Designing a minibinder against an actinomycete cupin

A histidine on a loop marks the binding site, next to a methionine and a patch of nonpolar side chains carried largely on strands. The target is a quercetin dioxygenase-like cupin family protein from Actinomycetes, and the binder is a helical protein of 90 residues.

Target sequence: MAVVRATAEPVEMHGFRFTPLASPSRGTTTLAMWTVTAPPGASSPRHSMTEEEVLLVQRGRVVAHVGDASWELAAGDGVVVPPGEEFLLDNPFDEPADLLACTTAGMRARVGGAEITPPWAL

Starting binder: NKLTYEEMEKLFFEYMKSNGEARESLLNALEEADEDSEQEISFVVGVFEYVIGKEKGIPIDFKEMNRMAGRLAKKLLKEFLAYKKRMGLN

A model of the two together, with the target as the first chain:
């Protein structure tokens, strides 16, 4: 049993801000969760995950690119990204967006040919 | 106590020499890279710069870390694309 507190130090990469919430170093065994802040104009690298990822929009709007398809998501919407599926998140809009992300503890991200564990999931 | 680009570059390559998994990840990214891969390489470099900073107890300035990662990524991509072209047989 662990209590999740909103006190984690954020990590900033490529304009995105990632704030850990629940992860193995924070008391989980199976799940990893963090928030993402996407400022206006932010675009992530194209990547895939070794595990399923769910993203839920909490505020603002984003475009989720999964494989060759894309969807505009607003607050209350989300996307389920299967393991191994190429994903890119962008915010082409003029206001920031906030998302909640959830995946399996121990997942690895693949960016180009590299396989790494994002720091916010540890 | 602020690291220069040259100091971070040195630490980065020292880390790559001592951590085979990290080195393999970077090399795989570069082998698959093309002229449009700078953002991907910069992200990978940035992750390892963050890890290096945390391991060595160096305060992290994300604006500078990401700038240094972009600069190093440009260098690595340029050099490796040139290397691949030179090693292209036929």

Every structure and verdict here is a computed view of the interface, not a laboratory measurement. Each candidate mutates the baseline, meaning the best binder so far, and is compared with it.

Binder Phe43, on helix 3, lies against target Met13, His14, Pro45, Val111, Ile116 and Trp120, and its backbone hydrogen bonds to His14. What is the expected effect of Phe43 to Ser?

Prediction: Diminished binding, so the baseline stays. The candidate has no reliable placement on the target, probably because a small polar side chain cannot fill the space the ring occupies.

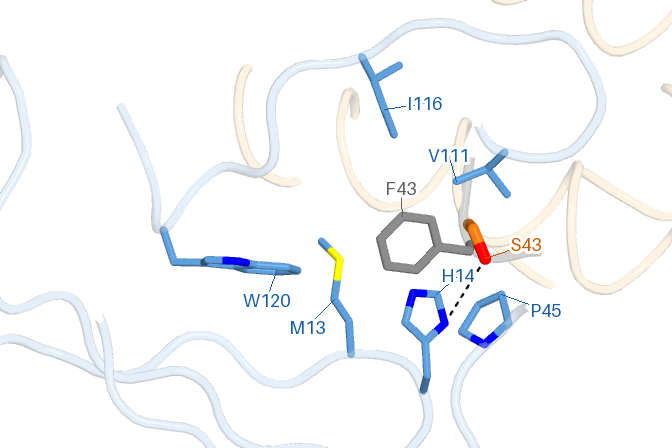
Binder Phe43 to Ser near target Met13, His14 and Pro45, with the old side chain gray, the new one orange and target residues blue. These views use one predicted model apiece and draw its polar contacts as dashes; only those that persist from model to model count as bonds in the text.

Besides Phe43, binder Phe48 also touches target Ile116. How does Phe43 to Gln with Phe48 to Met alter the interaction?

Prediction: It is greatly diminished, and the binding geometry becomes uncertain. Removing two aromatic rings plausibly strips helix 3 of nonpolar surface, though this candidate cannot apportion the loss.

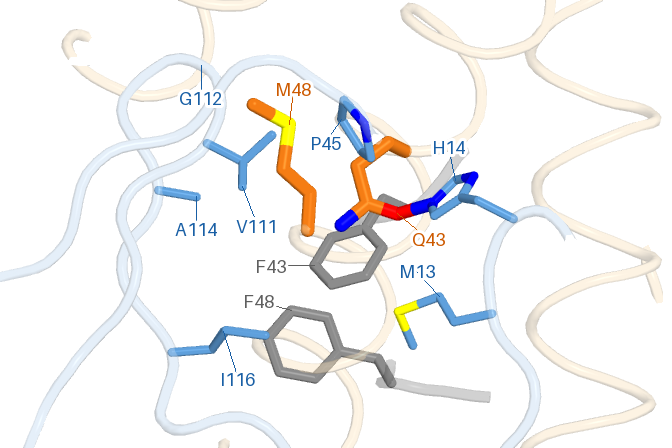
Binder Phe43 to Gln and Phe48 to Met, with target Met13, Val111 and Ile116.

On helix 3, binder Glu40 rests on target Val111, and binder Lys54 grazes target Glu9. Will the target be bound less tightly after Glu40 to Leu and Lys54 to Asn?

Prediction: Yes, far less tightly. Both mutations remove a charge, but no dependable complex emerges, and the modest original contacts do not explain so large a drop.

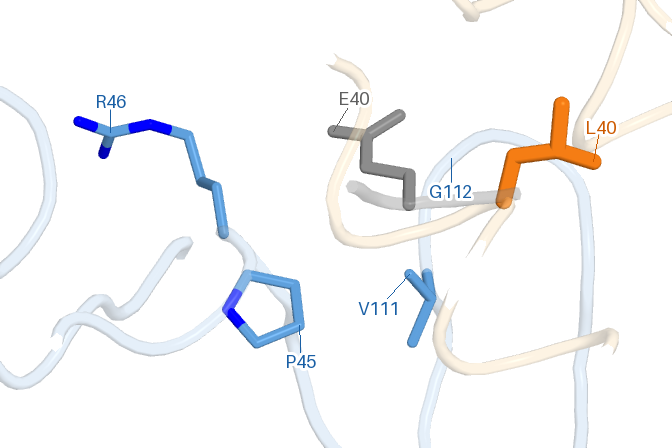
Binder Glu40 to Leu, overlaid on the earlier pose beside target Pro45, Arg46 and Val111.

Binder Asn28, on helix 2, meets target Gly113. Is Asn28 to Lys worth synthesizing for tighter binding?

Prediction: Probably not; binding looks about the same, and the baseline keeps Asn28. Lysine meets the same glycine, which offers no charged partner, while binder Phe62 picks up target Pro10.

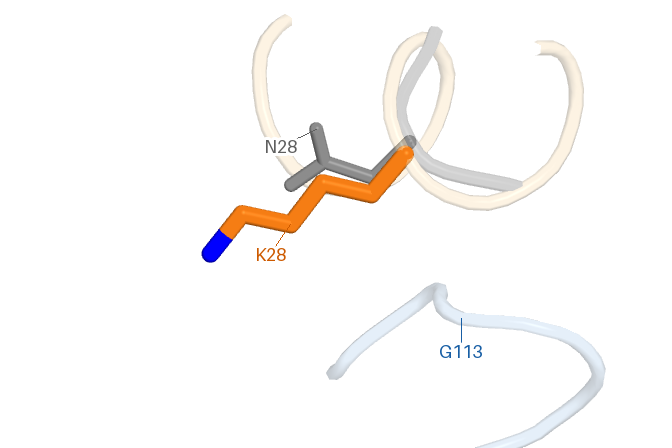
Binder Asn28 to Lys beside target Gly113.

Binder Ala29, on helix 2, touches target Ala114, and binder Asn66, on helix 4, hydrogen bonds to the backbone of target Glu12. What should Ala29 to Phe with Asn66 to Asp do to binding?

Prediction: Enhance it, and both mutations enter the baseline. Phe29 spreads across target Val111, Gly112, Gly113 and Ala114, while Asp66 touches target His14 and hydrogen bonds to its backbone. Binder Gln39 lets go of target Ser43 and Pro45, and binder Phe43 loses its backbone hydrogen bond. Glycines leave backbone exposed for a ring to cover, which may help, but either mutation could account for the gain.

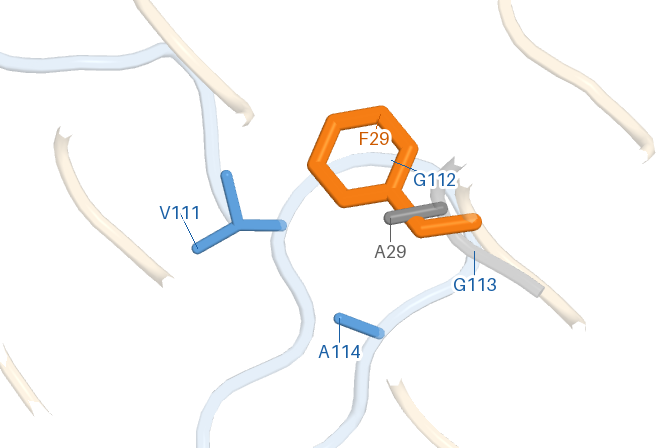
Binder Ala29 to Phe with target Val111, Gly112, Gly113 and Ala114.

Binder Gln39, on helix 3, now only brushes target His14. How does Gln39 to Tyr change the interaction?

Prediction: It is enhanced, and Tyr39 is carried forward. The tyrosine lies against target His14 and Pro45 and hydrogen bonds to the backbone of target Ser43. Binder Glu40 also gains target Pro45, and binder Phe43 gains target Phe18. A ring with a polar tip seems suited to a spot offering both packing surface and free backbone.

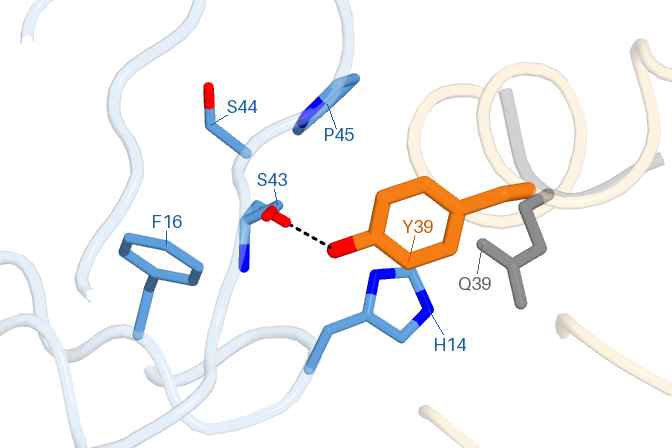
Binder Gln39 to Tyr with target His14, Ser43 and Pro45.

On helix 3, binder Gly46 scarcely reaches target Met13, while binder Val47 contacts target Met13, Ile116 and Pro119. Is the target held less tightly after Gly46 to Met and Val47 to Met?

Prediction: Yes, much less tightly. Met46 meets target Met13 and Met47 adds target Pro118 and Trp120. Binder Asn28 gains target Gly113, while binder Asp66 loses target Met13. The wider contacts do not explain the drop, though two long side chains may crowd a close fit.

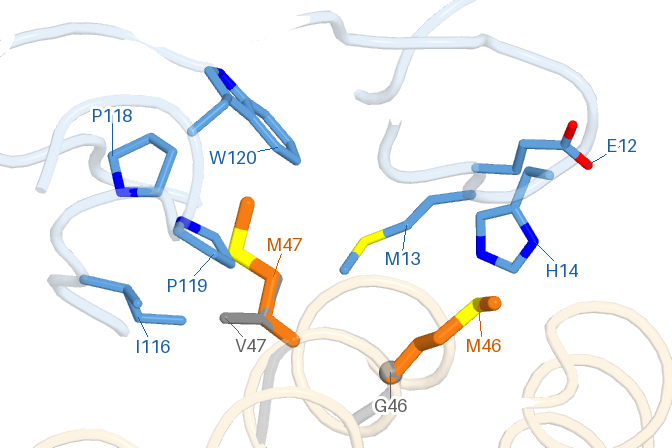
Binder Gly46 to Met and Val47 to Met, with target Met13, Ile116 and Pro119.

Binder Asp66 contacts target Met13 and His14, Gly46 skims that methionine, and binder Met68 and Lys84, on helix 4, have no steady partner. Is a candidate with Gly46 to Ala, Asp66 to Asn, Met68 to Phe and Lys84 to Arg worth making?

Prediction: No, it probably binds far worse, and it finds no convincing position on the target. Giving up the aspartate beside target His14 may matter, but no single mutation can be blamed.

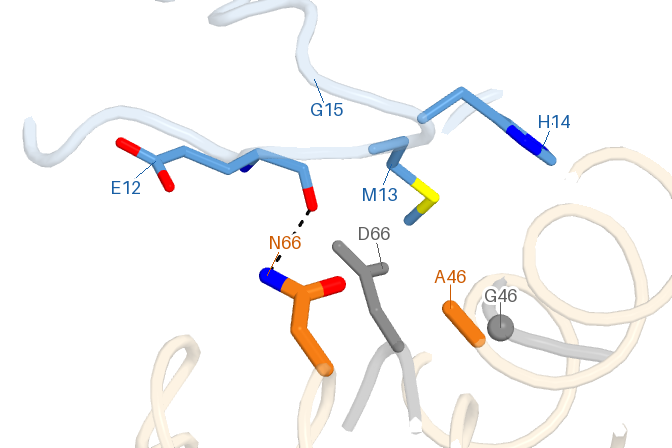
Binder Asp66 to Asn and Gly46 to Ala, with target Glu12, Met13 and His14.

Binder Phe62, on helix 4, covers target Pro10, Val11 and Glu12. What effect is expected from Phe62 to Arg?

Prediction: Sharply diminished binding. Arginine forms a salt bridge with target Glu12, but leaves Pro10 and Val11 and comes near the like charge of target Arg17. Binder Asp66 also loses target Met13. The ion pair apparently cannot repay the lost packing and possible repulsion.

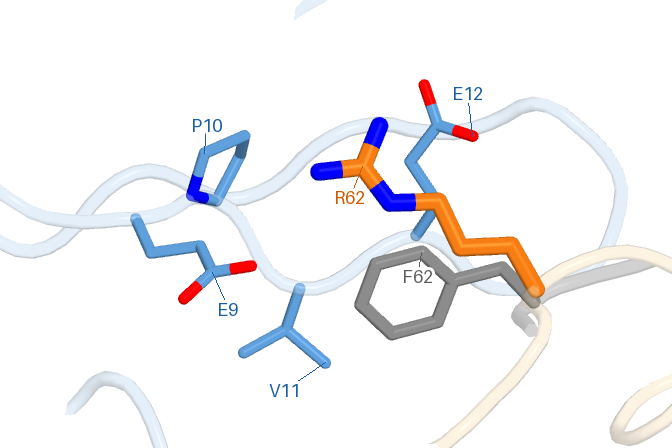
Binder Phe62 to Arg with target Pro10, Val11 and Glu12.

How does Phe62 to Trp, which enlarges the binder's ring over target Pro10, Val11 and Glu12, alter the interaction?

Prediction: It is greatly diminished, so Phe62 remains. Tryptophan keeps only Glu12 of those partners, and binder Phe43 loses target Phe18. Both replacements abandon the proline and valine, suggesting that phenylalanine's particular fit matters more than aromatic character alone.

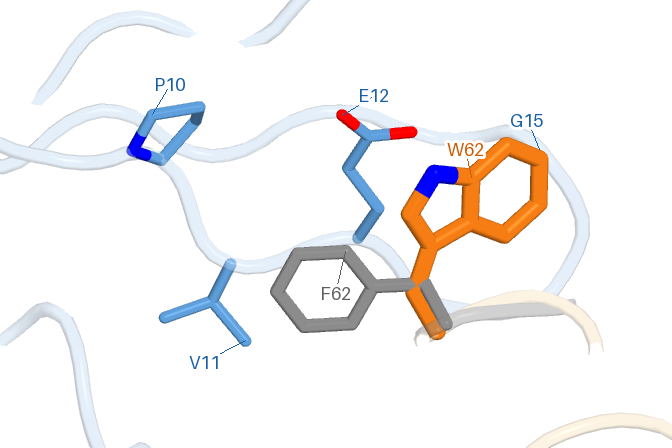
Binder Phe62 to Trp with target Pro10, Val11 and Glu12.

In the baseline, binder Phe43 sits among target Met13, His14, Phe18, Pro45 and Trp120. Will binding be looser after Phe43 to Gln alone?

Prediction: Yes, far looser, with no trustworthy arrangement of the complex. Glutamine is thus costly even with binder Phe48 intact. Like serine, it is probably too polar for this largely nonpolar pocket.

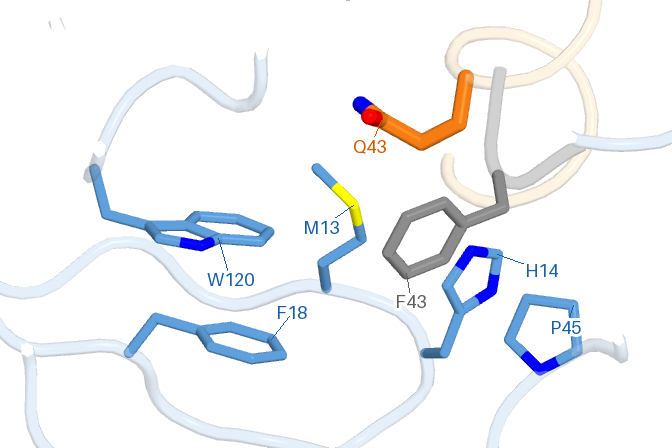
Binder Phe43 to Gln with target Met13, Phe18 and Trp120.

Binder Met65, on helix 4, makes only glancing contact with target Glu12 and Met13. Does Met65 to Lys merit synthesis if tighter binding is the goal?

Prediction: Probably not; binding looks essentially unchanged, and Met65 stays. Lysine hydrogen bonds to the backbone of target Glu12, but binder Phe43 loses target Phe18, and binder Val47 and Asp66 lose target Met13. These changes may cancel.

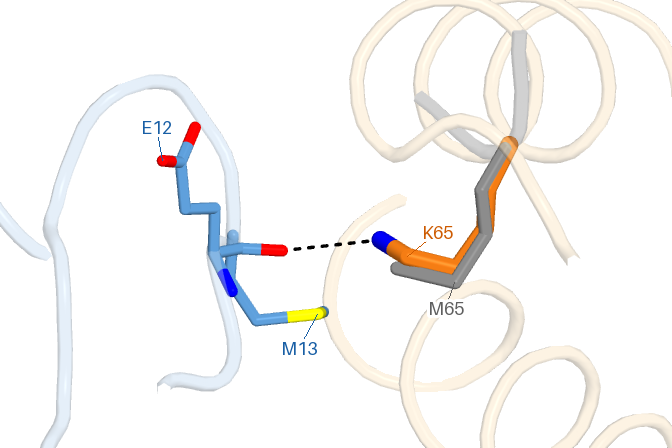
Binder Met65 to Lys with target Glu12 and Met13.

Binder Glu40 leans on target Pro45 and Val111. What is Glu40 to Pro expected to do?

Prediction: Diminish binding severely, leaving the docking uncertain. Proline lacks a backbone amide hydrogen and may distort helix 3. Since the candidate with leucine here also fares poorly, losing glutamate itself may contribute.

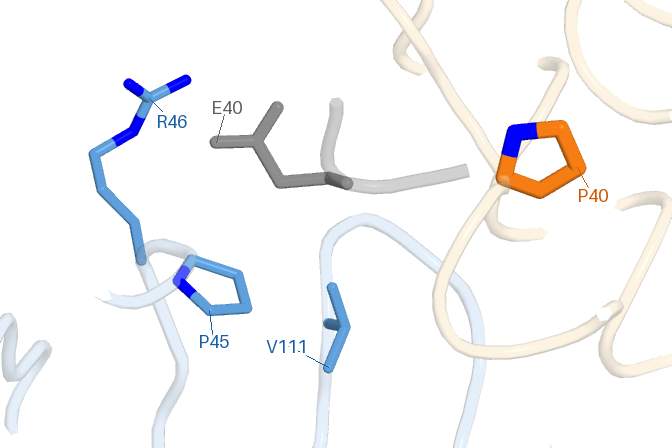
Binder Glu40 to Pro, overlaid on the earlier pose beside target Pro45, Arg46 and Val111.

Binder Phe48 presses against target Ile116. How does Phe48 to Tyr affect the interaction?

Prediction: It is left about the same, and the baseline retains Phe48. Tyrosine keeps the isoleucine contact, while binder Phe43 loses target Phe18. The ring probably does the same job, with no evident partner for its hydroxyl.

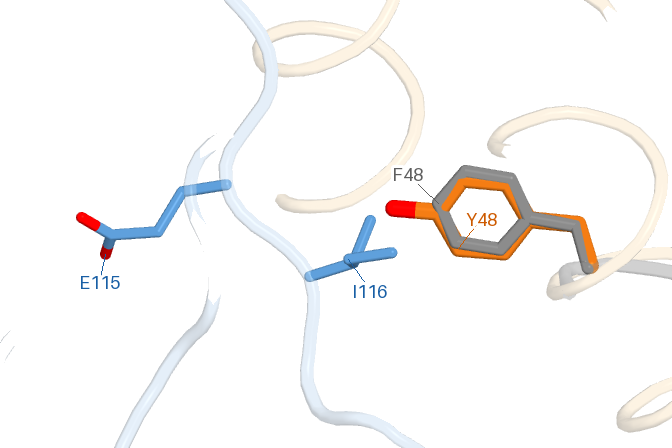
Binder Phe48 to Tyr with target Glu115 and Ile116.

Binder Phe29 covers target Val111 through Ala114, and binder Tyr39 engages target His14, Ser43 and Pro45. Binder Glu40 and Val44 share target Val111, also touching target Pro45 and Ala114 respectively. Is the target bound less tightly after Phe29 to Trp, Tyr39 to Trp, Glu40 to Asp and Val44 to Ile?

Prediction: Yes, far less tightly, and no clear binding mode appears. Each mutation keeps its chemical class but changes size, so together they may spoil the fit. Their separate effects are unknown.

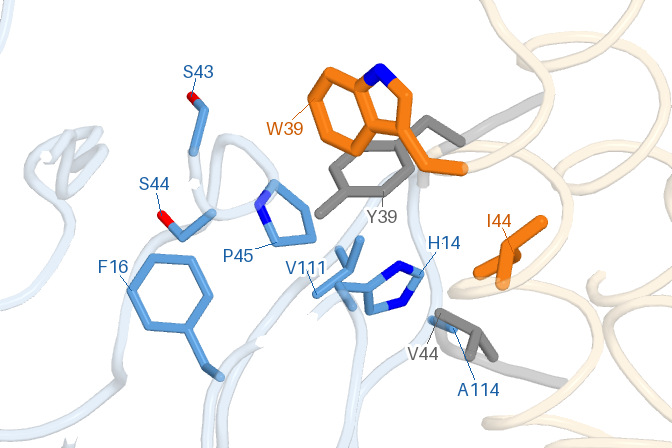
Binder Tyr39 to Trp and Val44 to Ile, with target His14, Pro45, Val111 and Ala114.

Binder Phe43 still contacts target Met13, His14, Phe18, Pro45 and Trp120. Is Phe43 to Trp worth synthesizing?

Prediction: Yes, it likely binds better, and it becomes the baseline. Trp43 gives up target Trp120 but reaches target Phe16 and keeps the other partners. Binder Asn28 gains target Gly113, while binder Tyr39 loses target Pro45. Taken with serine and glutamine, this suggests that the pocket prefers a broad aromatic surface.

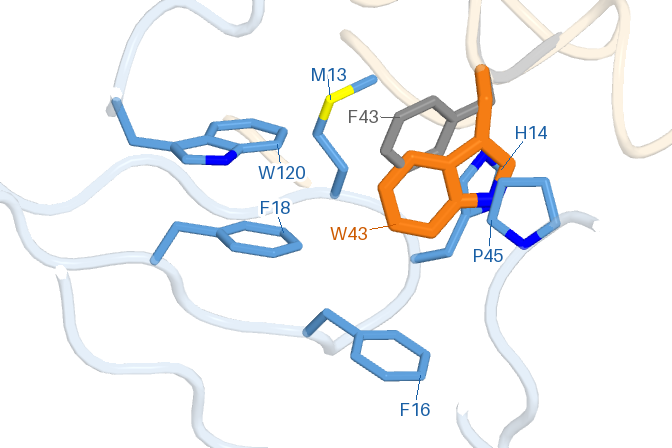
Binder Phe43 to Trp with target Met13, His14, Phe16 and Phe18.

Binder Gly46 hardly contacts target Met13, and binder Glu9, Glu24 and Ala73, on helices 1, 2 and 4, make no lasting target contact. What is the expected effect of Glu9 to Lys, Glu24 to Lys, Gly46 to Ser and Ala73 to Gly?

Prediction: Enhanced binding, and all four are kept. Ser46 nestles against target Met13 and hydrogen bonds to target His14, as does the backbone of binder Ser42. The other three still lack steady contacts. Binder Glu32 gains target Gly113 as binder Phe29 loses it, and binder Tyr39 trades target His14 for Pro45, which binder Glu40 releases. Serine may suit position 46 by offering a small hydroxyl group that alanine and methionine lack, but none of these is tested alone, and the distant mutations could contribute.

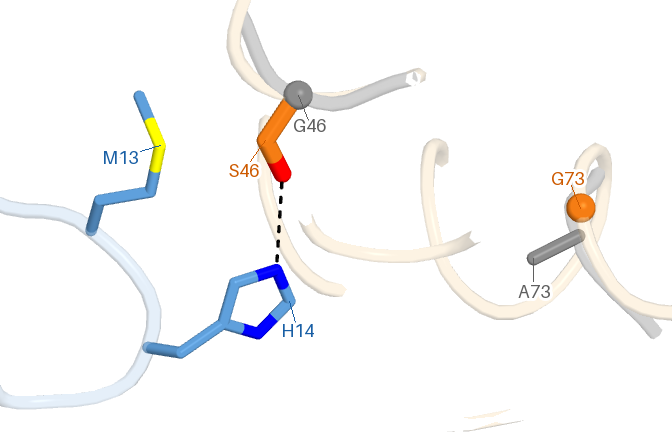
Binder Gly46 to Ser and Ala73 to Gly, with target Met13 and His14.

This candidate is the best overall, with a confidently modelled interface and far better predicted binding than the start. It carries Lys9, Lys24, Phe29, Tyr39, Trp43, Ser46, Asp66 and Gly73.

Final binder: NKLTYEEMKKLFFEYMKSNGEARKSLLNFLEEADEDSEYEISWVVSVFEYVIGKEKGIPIDFKEMDRMAGRLGKKLLKEFLAYKKRMGLN

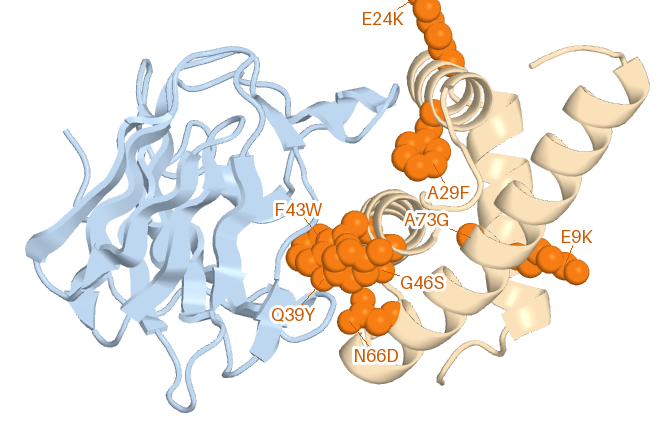
The final complex, with the target pale blue, the binder pale orange and side chains that differ from the start as orange spheres.

What does this target want from a binder? The predictions favor an interface centered on helix 3. Binder position 43 needs a large aromatic, best of those tried being tryptophan, against target Met13, His14, Phe16, Phe18 and Pro45. Tyrosine at 39 adds a hydrogen bond to the backbone of target Ser43, and phenylalanine at 62 fits over target Val11 and Glu12. Binder Val44, Val47, Phe48 and Tyr50 supply the surrounding nonpolar surface, and binder Glu21 pairs with target Arg108.

With less certainty, because they arrive alongside other mutations, the predictions also favor binder Phe29 by the target's glycine loop, and binder Ser46 and Asp66 hydrogen bonding to target His14. Binder positions 28, 48 and 65 tolerate the replacements tried without benefit. The predictions argue against polar side chains at 43, arginine or tryptophan at 62, paired methionines at 46 and 47, and proline at 40, where every candidate that gives up glutamate is expected to bind far worse.